# Fitting a nanobody to a helix and a strand

The target is a plasmid stabilization protein from Verrucomicrobiota, possibly one domain of it: MKPHGFHREALEEYARAAEDYAKISPELGGRFYDEIERLIGDVCRAPVLYRRICGPVRRHFSTVFPFAILYEDRPDHVRIVAVMPMHRDPDYWSRRTA

The starting binder is a nanobody: EVQLLESGGGEVQPGGSLRLSCAASGFTLMLYAMSWYRQAPGKQREWVSTINPFAIANYAESVKGRFTISRDNAKNTLYLQMSSLRAEDTAVYYCATESTGIPVEDVDGSEYWGQGTLVTVKP

The predicted pose of the binder on its target:
């Protein structure tokens, strides 16, 4: 299973979303955390399974929350570029790629 | 520059309550695991509580059920709500950053410490 790391803004989005759901209820925050961790696990097990959407960046959707994770398959790790809410402009993360 | 500034310490009767604050500047507090430590006179510094970026908290056995760690991300501030205070809780309380084990770009793994705030529980 490939290790992963976060772009700084991706972790900010993730943590903020998790806390926002937790403010509705602690159970909902926990379910969001579990789902995003599941998506990260999926991409770390099979980094090339999900197709590219722009350059090296790939996208994996949640079926439970209105979020996707955007990532790059780097030689030594999966780089999480965004924890993207579905209502955002599709390219707001574009400066996070090197 | 990075700074952690504790406040809210003071004197309190046994069974009383205090809320400690730790204002962070120069970094985004929510990206770090944040901890409270305390050091009583003549003793080694001991861990009290930690909250990670996802607001998951852990506590030392000696404070479970009496202390609550929390944060306000909008104010970039960490809190420790202390209740049912006892004489053995008398100490200087420090906030500090912890390594999360979460690999994050452009976030250094440096330890940052506050200068501490004194809590005295009267006999």

The site pairs a target helix, running through Arg8, Leu11, Ala15 and Glu19, with a strand carrying Gly5 and Phe6. The nanobody's CDR1 and CDR2 loops rest on the helix, while CDR3 makes backbone hydrogen bonds to the strand. Residues are numbered sequentially along each chain, without an antibody numbering scheme.

Nothing here is measured: the structures are computed, and each effect on binding reflects how a structure prediction model rates the interface. In each trial, a script mutates the best design so far.

## Around target Leu11 and Phe6

Trial 1 combines L31K and V107Q. Binder Leu31 lies against target Arg8, Leu11 and Glu12, while Val107 has no consistent partner. Predicted binding is sharply reduced, and the nanobody can no longer be placed reliably. One plausible cause is the positive charge that lysine brings beside the target's arginine and nonpolar leucine.

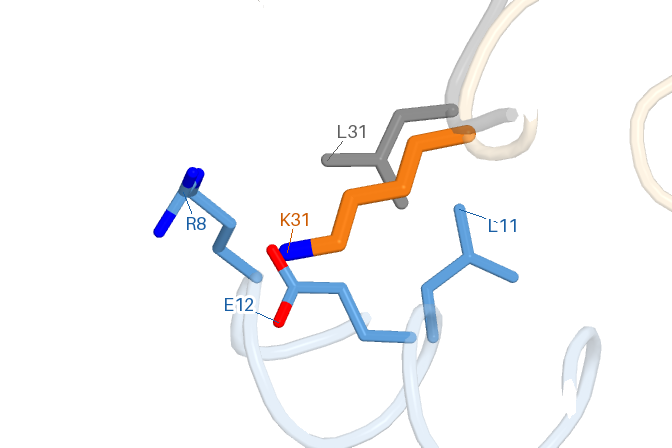
L31K is laid onto the earlier pose, with the old side chain gray, the new one orange, and target Arg8, Leu11 and Glu12 blue. These views use one predicted model apiece and draw its polar contacts as dashes; the text follows the consensus of the predictions, so the two can differ.

Trial 2 makes P103Y and G109P in CDR3. Binder Pro103 forms a backbone hydrogen bond with target Phe6, and Gly109 makes no lasting contact. The variant ranks higher, so both mutations carry forward. Tyr103 keeps the bond and covers target Gly5, while binder Asp106 gains a backbone hydrogen bond to target Arg8. Glycine's lack of a side chain may leave room for the ring, though Pro109 could also help by stiffening the loop.

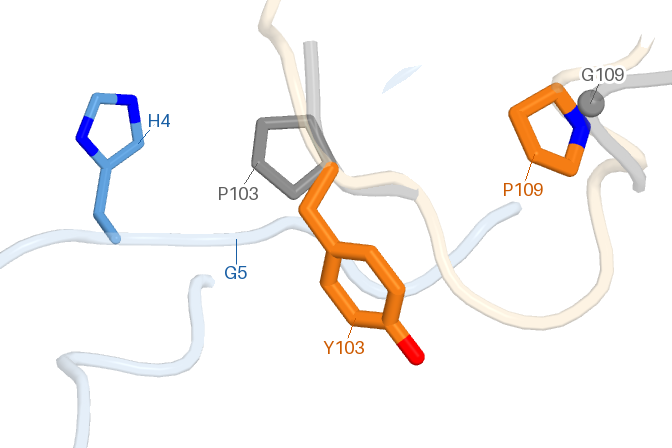
P103Y and G109P are shown with target His4 and Gly5.

Trial 3 pairs L31G with F54I. Binder Leu31 meets target Arg8, Leu11 and Glu12, and Phe54 nestles among target Leu11, Tyr14 and Tyr33. This is a much poorer predicted binder, with no dependable pose. Removing one side chain and shrinking the other probably uncovers the nonpolar surface around target Leu11.

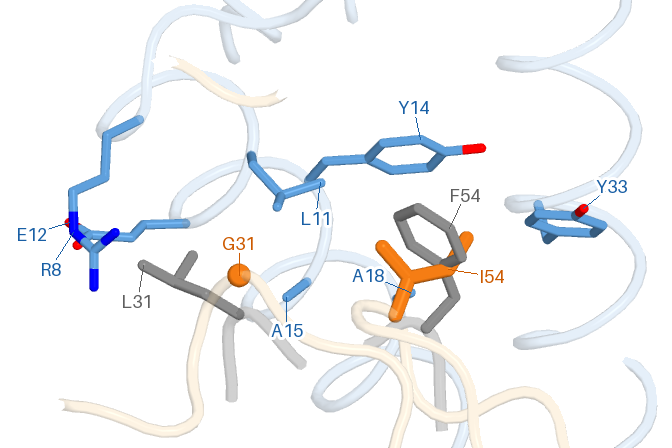
F54I and L31G appear with target residues including Leu11, Tyr14 and Tyr33.

Trial 4 introduces V104W and V107W. Binder Val104 sits against target Arg8 and Leu11, while Val107 only grazes Arg8. The design ranks far lower, and its placement is uncertain. Tryptophan may be too bulky at 104, where the neighboring backbone is held close to the target strand.

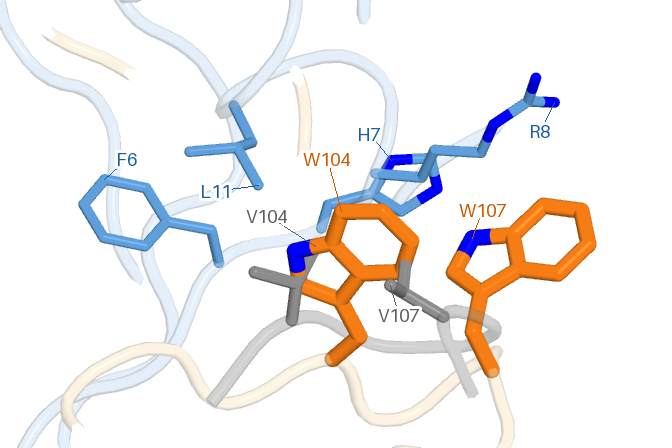
V104W and V107W are drawn beside target Phe6, His7, Arg8 and Leu11.

Trial 5 tests P53D and Y103F. Binder Pro53 brushes target Ala15, and Tyr103 covers target Gly5 while bonding to Phe6. Predicted binding falls steeply, leaving no trustworthy pose. Since phenylalanine lacks only tyrosine's hydroxyl, the likelier culprit is aspartate's charge near a nonpolar stretch of the helix.

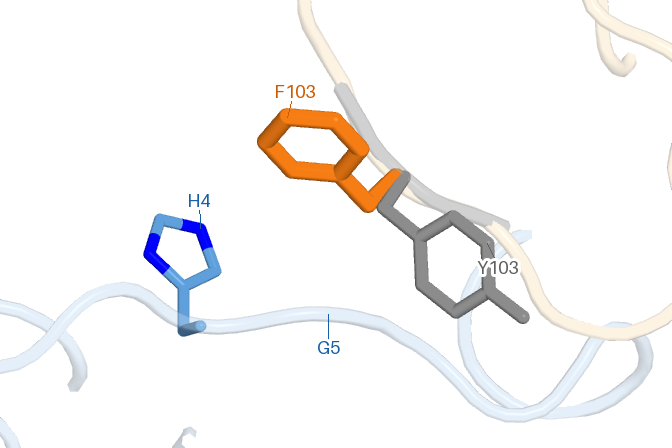
Y103F is shown beside target His4 and Gly5.

## Target Arg8 and the helix face

Trial 6 makes T28S and D106K. Binder Thr28 hydrogen-bonds to target Arg8, and Asp106 has a backbone hydrogen bond to the same residue. The result is a poorer predicted binder. Both replacements merely skim Arg8, although binder Val107 now settles against it. The lost bonds may explain the drop, along with a switch from negative to positive charge near an arginine.

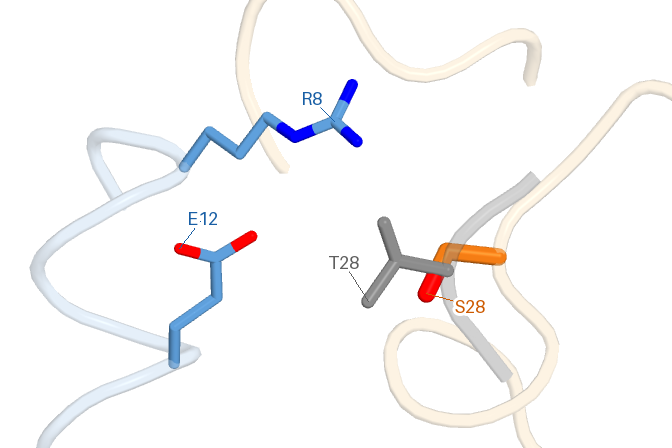
T28S appears with target Arg8 and Glu12.

Trial 7 combines L31E and Y103V. Binder Leu31 touches target Arg8, Leu11 and Glu12, while Tyr103 lies along target Gly5 and Phe6. Predicted binding is greatly reduced, and no convincing arrangement emerges. Glutamate could in principle pair with Arg8, but it would also sit near Glu12 and cover Leu11 poorly, which may matter more.

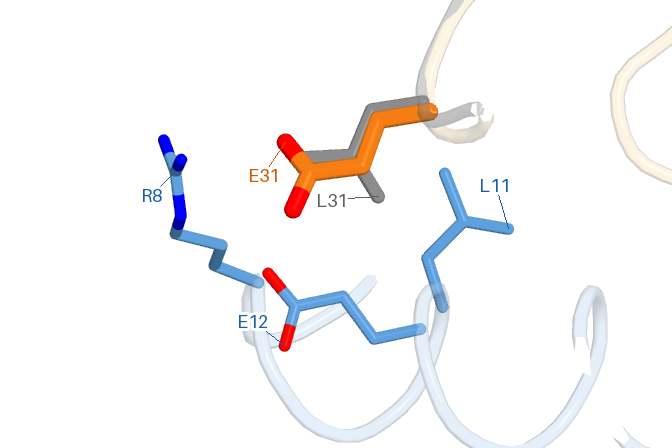
L31E is laid onto the earlier pose beside target Arg8, Leu11 and Glu12.

Trial 8 brings M30N and V104L. Binder Met30 stretches over target Ala15 and Arg16, and Val104 contacts target Arg8 and Leu11. This variant ranks far lower, with no reliable pose to inspect. Short, polar asparagine may lose methionine's packing, or leucine may overfill valine's space.

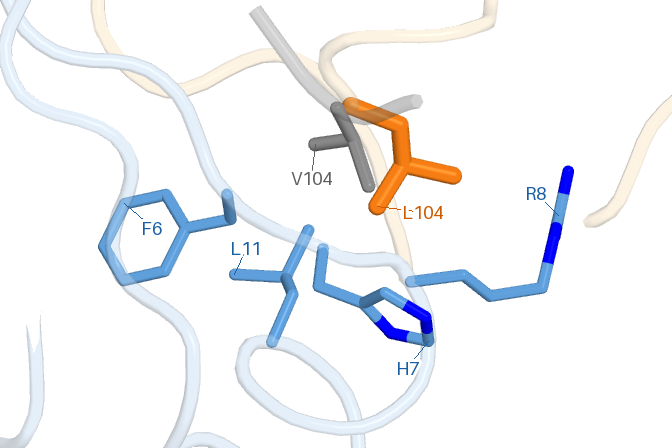
V104L is drawn with target Phe6, His7, Arg8 and Leu11.

## CDR2 and the strand edge

Trial 9 makes P53I, Y103I and S110R. Binder Pro53 lightly touches target Ala15, Tyr103 lies along target Gly5 and Phe6, and Ser110 has no regular contact. Predicted binding improves, and all three mutations are kept. Ile53 reaches target Leu11, Ile103 preserves the strand contacts, and Arg110 finds no steady partner. Binder Phe54, Ile102 and Val104 also gain contacts with target Ala18, Leu11 and Phe6, respectively. Closer nonpolar packing is a likely explanation, though no single mutation can take the credit.

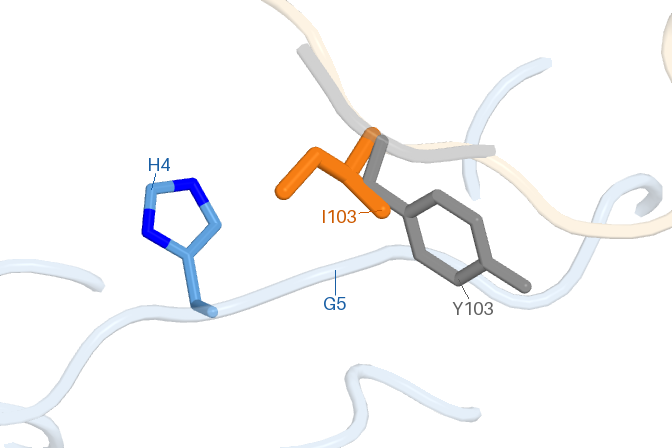
Y103I is shown with target His4 and Gly5.

Trial 10 pairs L31I with F54N. Binder Leu31 still meets target Arg8, Leu11 and Glu12, while Phe54 now touches target Leu11, Tyr14, Ala15, Ala18 and Tyr33. The pair gives a much poorer predicted binder whose position is unresolved. Asparagine seems a poor substitute for a ring in this broad hydrophobic patch, and isoleucine's different branching may add to the cost.

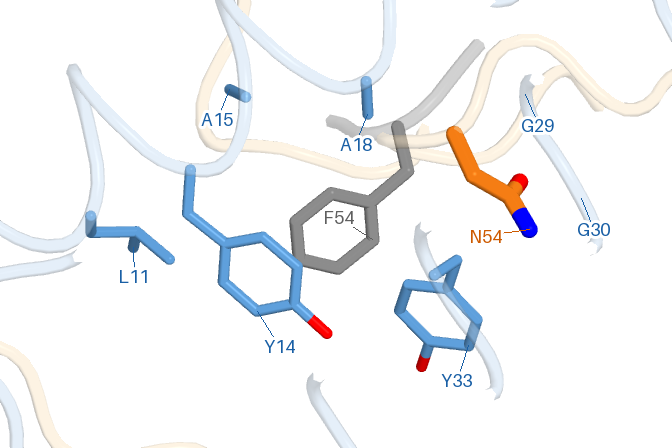
F54N appears among target residues including Leu11, Tyr14, Ala18 and Tyr33.

Trial 11 tests E105D and D106G. Binder Glu105 rests on target Phe6, bonds to its backbone and forms a salt bridge with target Arg79. Binder Asp106 has its backbone bond to target Arg8. The design ranks far lower. Asp105 retains both the backbone bond and the salt bridge, but Gly106 lets go of Arg8. Binder Met30, Ile102 and Val107 also lose their packing against target Glu12, Leu11 and Arg8, respectively. A flexible glycine or a shorter acid may shift the loop enough to disturb distant contacts.

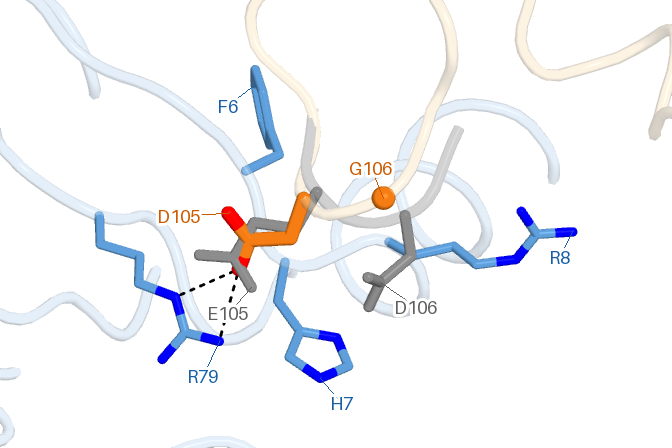
E105D and D106G are drawn with target Phe6, His7, Arg8 and Arg79.

## Where CDR1 and CDR3 flank target Arg8

Trial 12 introduces L31F and I103E. Binder Leu31 contacts target Arg8, Leu11 and Glu12, and Ile103 covers target Gly5 while bonding to Phe6. Predicted binding is reduced. Phe31 keeps Arg8 and Glu12 but misses Leu11, and Glu103 keeps only the backbone bond. Lost nonpolar packing at either position could account for the decline.

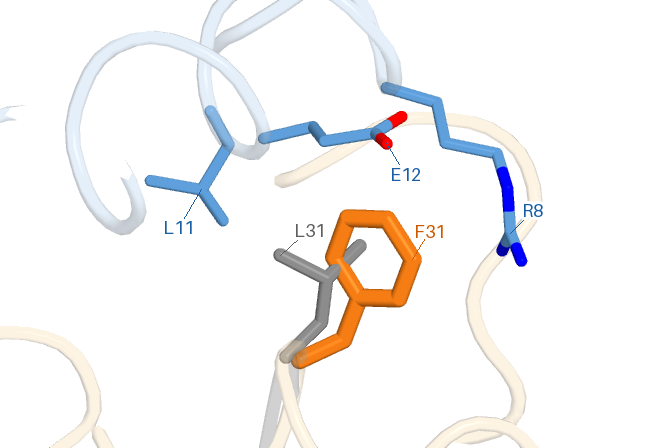
L31F is shown beside target Arg8, Leu11 and Glu12.

Trial 13 combines T28I, V104I and V107A. Binder Thr28 now just grazes target Arg8, Val107 leans on that arginine, and Val104 fits among target Phe6, Arg8 and Leu11. Predicted binding drops heavily, and no clear pose remains. This again suggests little spare room at 104, although each larger residue tried there comes with other mutations.

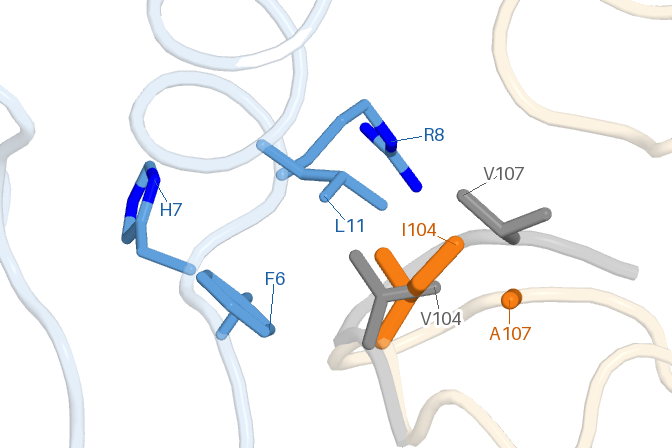
V104I and V107A appear with target Phe6, His7, Arg8 and Leu11.

Trial 14 makes L31Y and I103W, replacing the binder's leucine on target Arg8, Leu11 and Glu12 and its isoleucine on target Gly5. The variant ranks lower. Tyr31 adds a hydrogen bond to Glu12 but loses Leu11, while Trp103 keeps the strand contacts and reaches target His77. Binder Ile102 and Val104 slip off target Leu11 and Phe6, and Asp106 loses its bond to target Arg8. The larger rings appear to gain peripheral contacts at the expense of central ones.

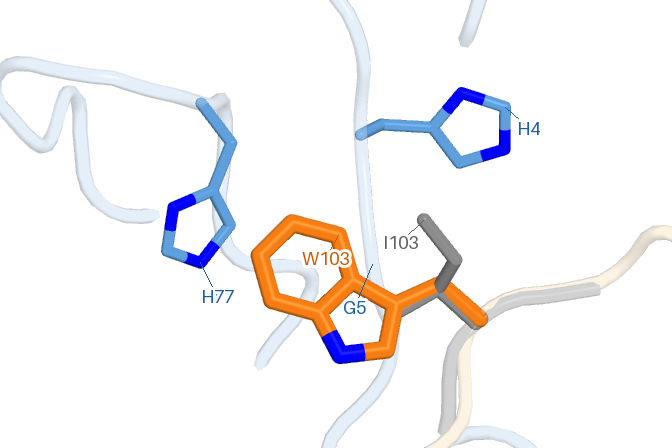
I103W is drawn with target His4, Gly5 and His77.

Trial 15 tries T28E, D106W and V107D, all around target Arg8. Binder Thr28 brushes it, Asp106 bonds to it, and Val107 rests against it. This is a far poorer predicted binder, with no credible placement. Acids can complement an arginine, but here they may not make up for altered packing and a bulky residue at 106.

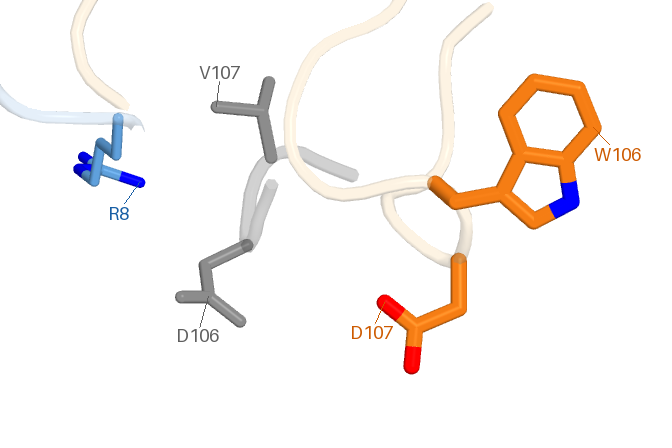
D106W and V107D are laid onto the earlier pose beside target Arg8.

## Along the helix and around target Tyr33

Trial 16 pairs A55W with I103V. Binder Ala55 has no stable contact, while Ile103 lies along target Gly5 and Phe6. The result is a better predicted binder and becomes the best design so far. Trp55 reaches target Glu19 and Ala22, Val103 maintains the strand contacts, and target Ala15 now meets binder Ile53 instead of Phe54. The tryptophan plausibly helps by covering more of the helix, though its effect is not isolated. Valine's acceptance here also points toward L31E as the problem in trial 7.

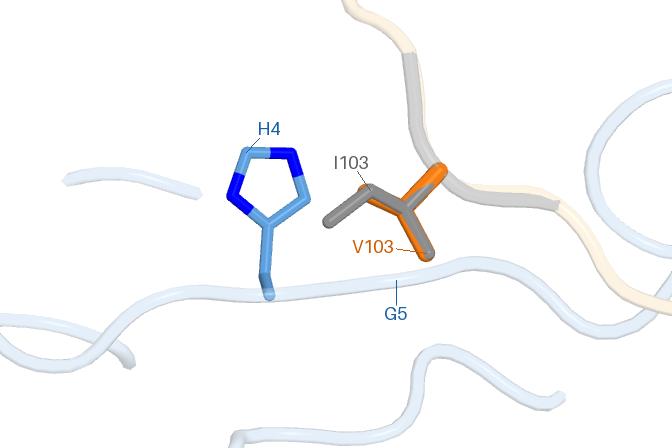
I103V is shown beside target His4 and Gly5.

Trial 17 tests F54H and D106L. Binder Phe54 sits among target Leu11, Tyr14, Ala18 and Tyr33, and Asp106 bonds to target Arg8. Predicted binding is strongly reduced, and the pose becomes uncertain. Histidine keeps a ring but may be too small and polar for this patch, and losing the aspartate could also contribute.

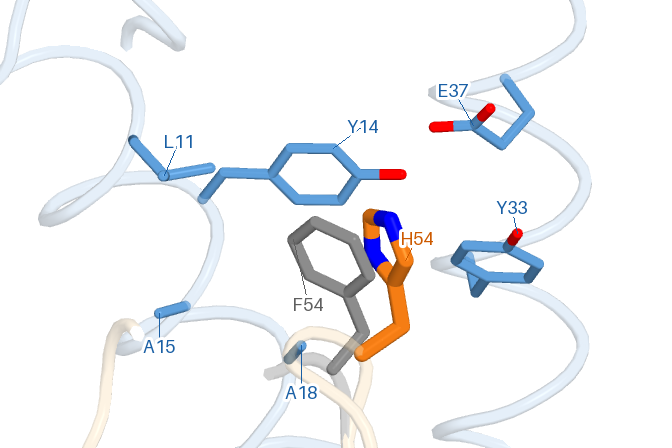
F54H is laid onto the earlier pose among target residues including Leu11, Tyr14, Ala18 and Tyr33.

Trial 18 makes I102Y and D106T. Binder Ile102 presses against target Phe6 and Leu11, while Asp106 bonds to target Arg8. The design ranks far lower. Tyr102 keeps Phe6 and hydrogen-bonds to target Glu37 but leaves Leu11, and Thr106 scarcely reaches Arg8. Binder Phe54, Trp55 and Ile56 lose contact with target Leu11, Ala22 and Tyr33, respectively, suggesting that the tyrosine nudges CDR2 out of place.

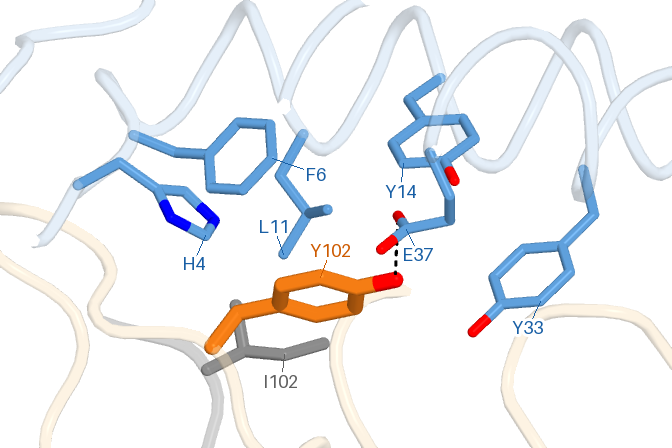
I102Y appears with target residues including Phe6, Leu11, Tyr33 and Glu37.

## The whole interface

The best design overall comes from trial 16: EVQLLESGGGEVQPGGSLRLSCAASGFTLMLYAMSWYRQAPGKQREWVSTINIFWIANYAESVKGRFTISRDNAKNTLYLQMSSLRAEDTAVYYCATESTGIVVEDVDPREYWGQGTLVTVKP

It carries P53I, A55W, P103V, G109P and S110R relative to the start. It ranks far higher than the starting nanobody, although confidence in its predicted interface is only moderate.

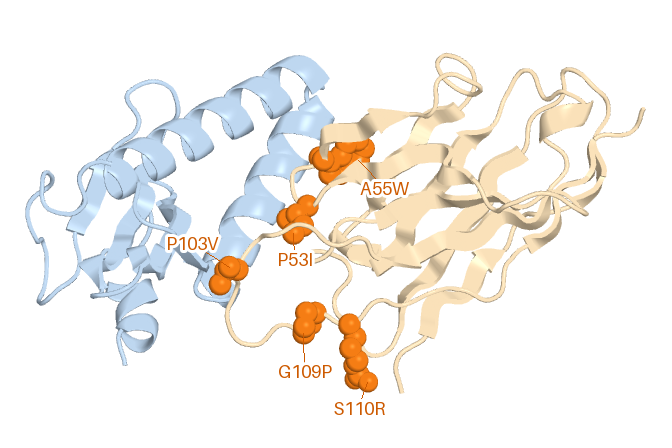
The final complex shows the target in pale blue and the binder in pale orange, with side chains that differ from the start as orange spheres.

Because the mutations come in groups, preferences at single positions are inferences. The predictions favor a close hydrophobic fit around target Leu11, supplied by binder Leu31, Ile53, Phe54, Ile102 and Val104. That means aliphatic side chains of the existing sizes, with a nonpolar ring at 54. Binder Met30 and a large aromatic at 55 extend the coverage along the helix.

At the strand, the predictions favor backbone bonds from binder positions 103 and 105 to target Phe6, an uncharged side chain such as valine or isoleucine at 103, and Glu105 paired with target Arg79. They also favor keeping binder Asp106 and Val107 beside target Arg8. The changes they disfavor are charge at binder positions 31 or 53, smaller or polar residues at 54, extra bulk at 31, 102 or 104, and new hydrogen bonds gained by giving up packing around target Leu11.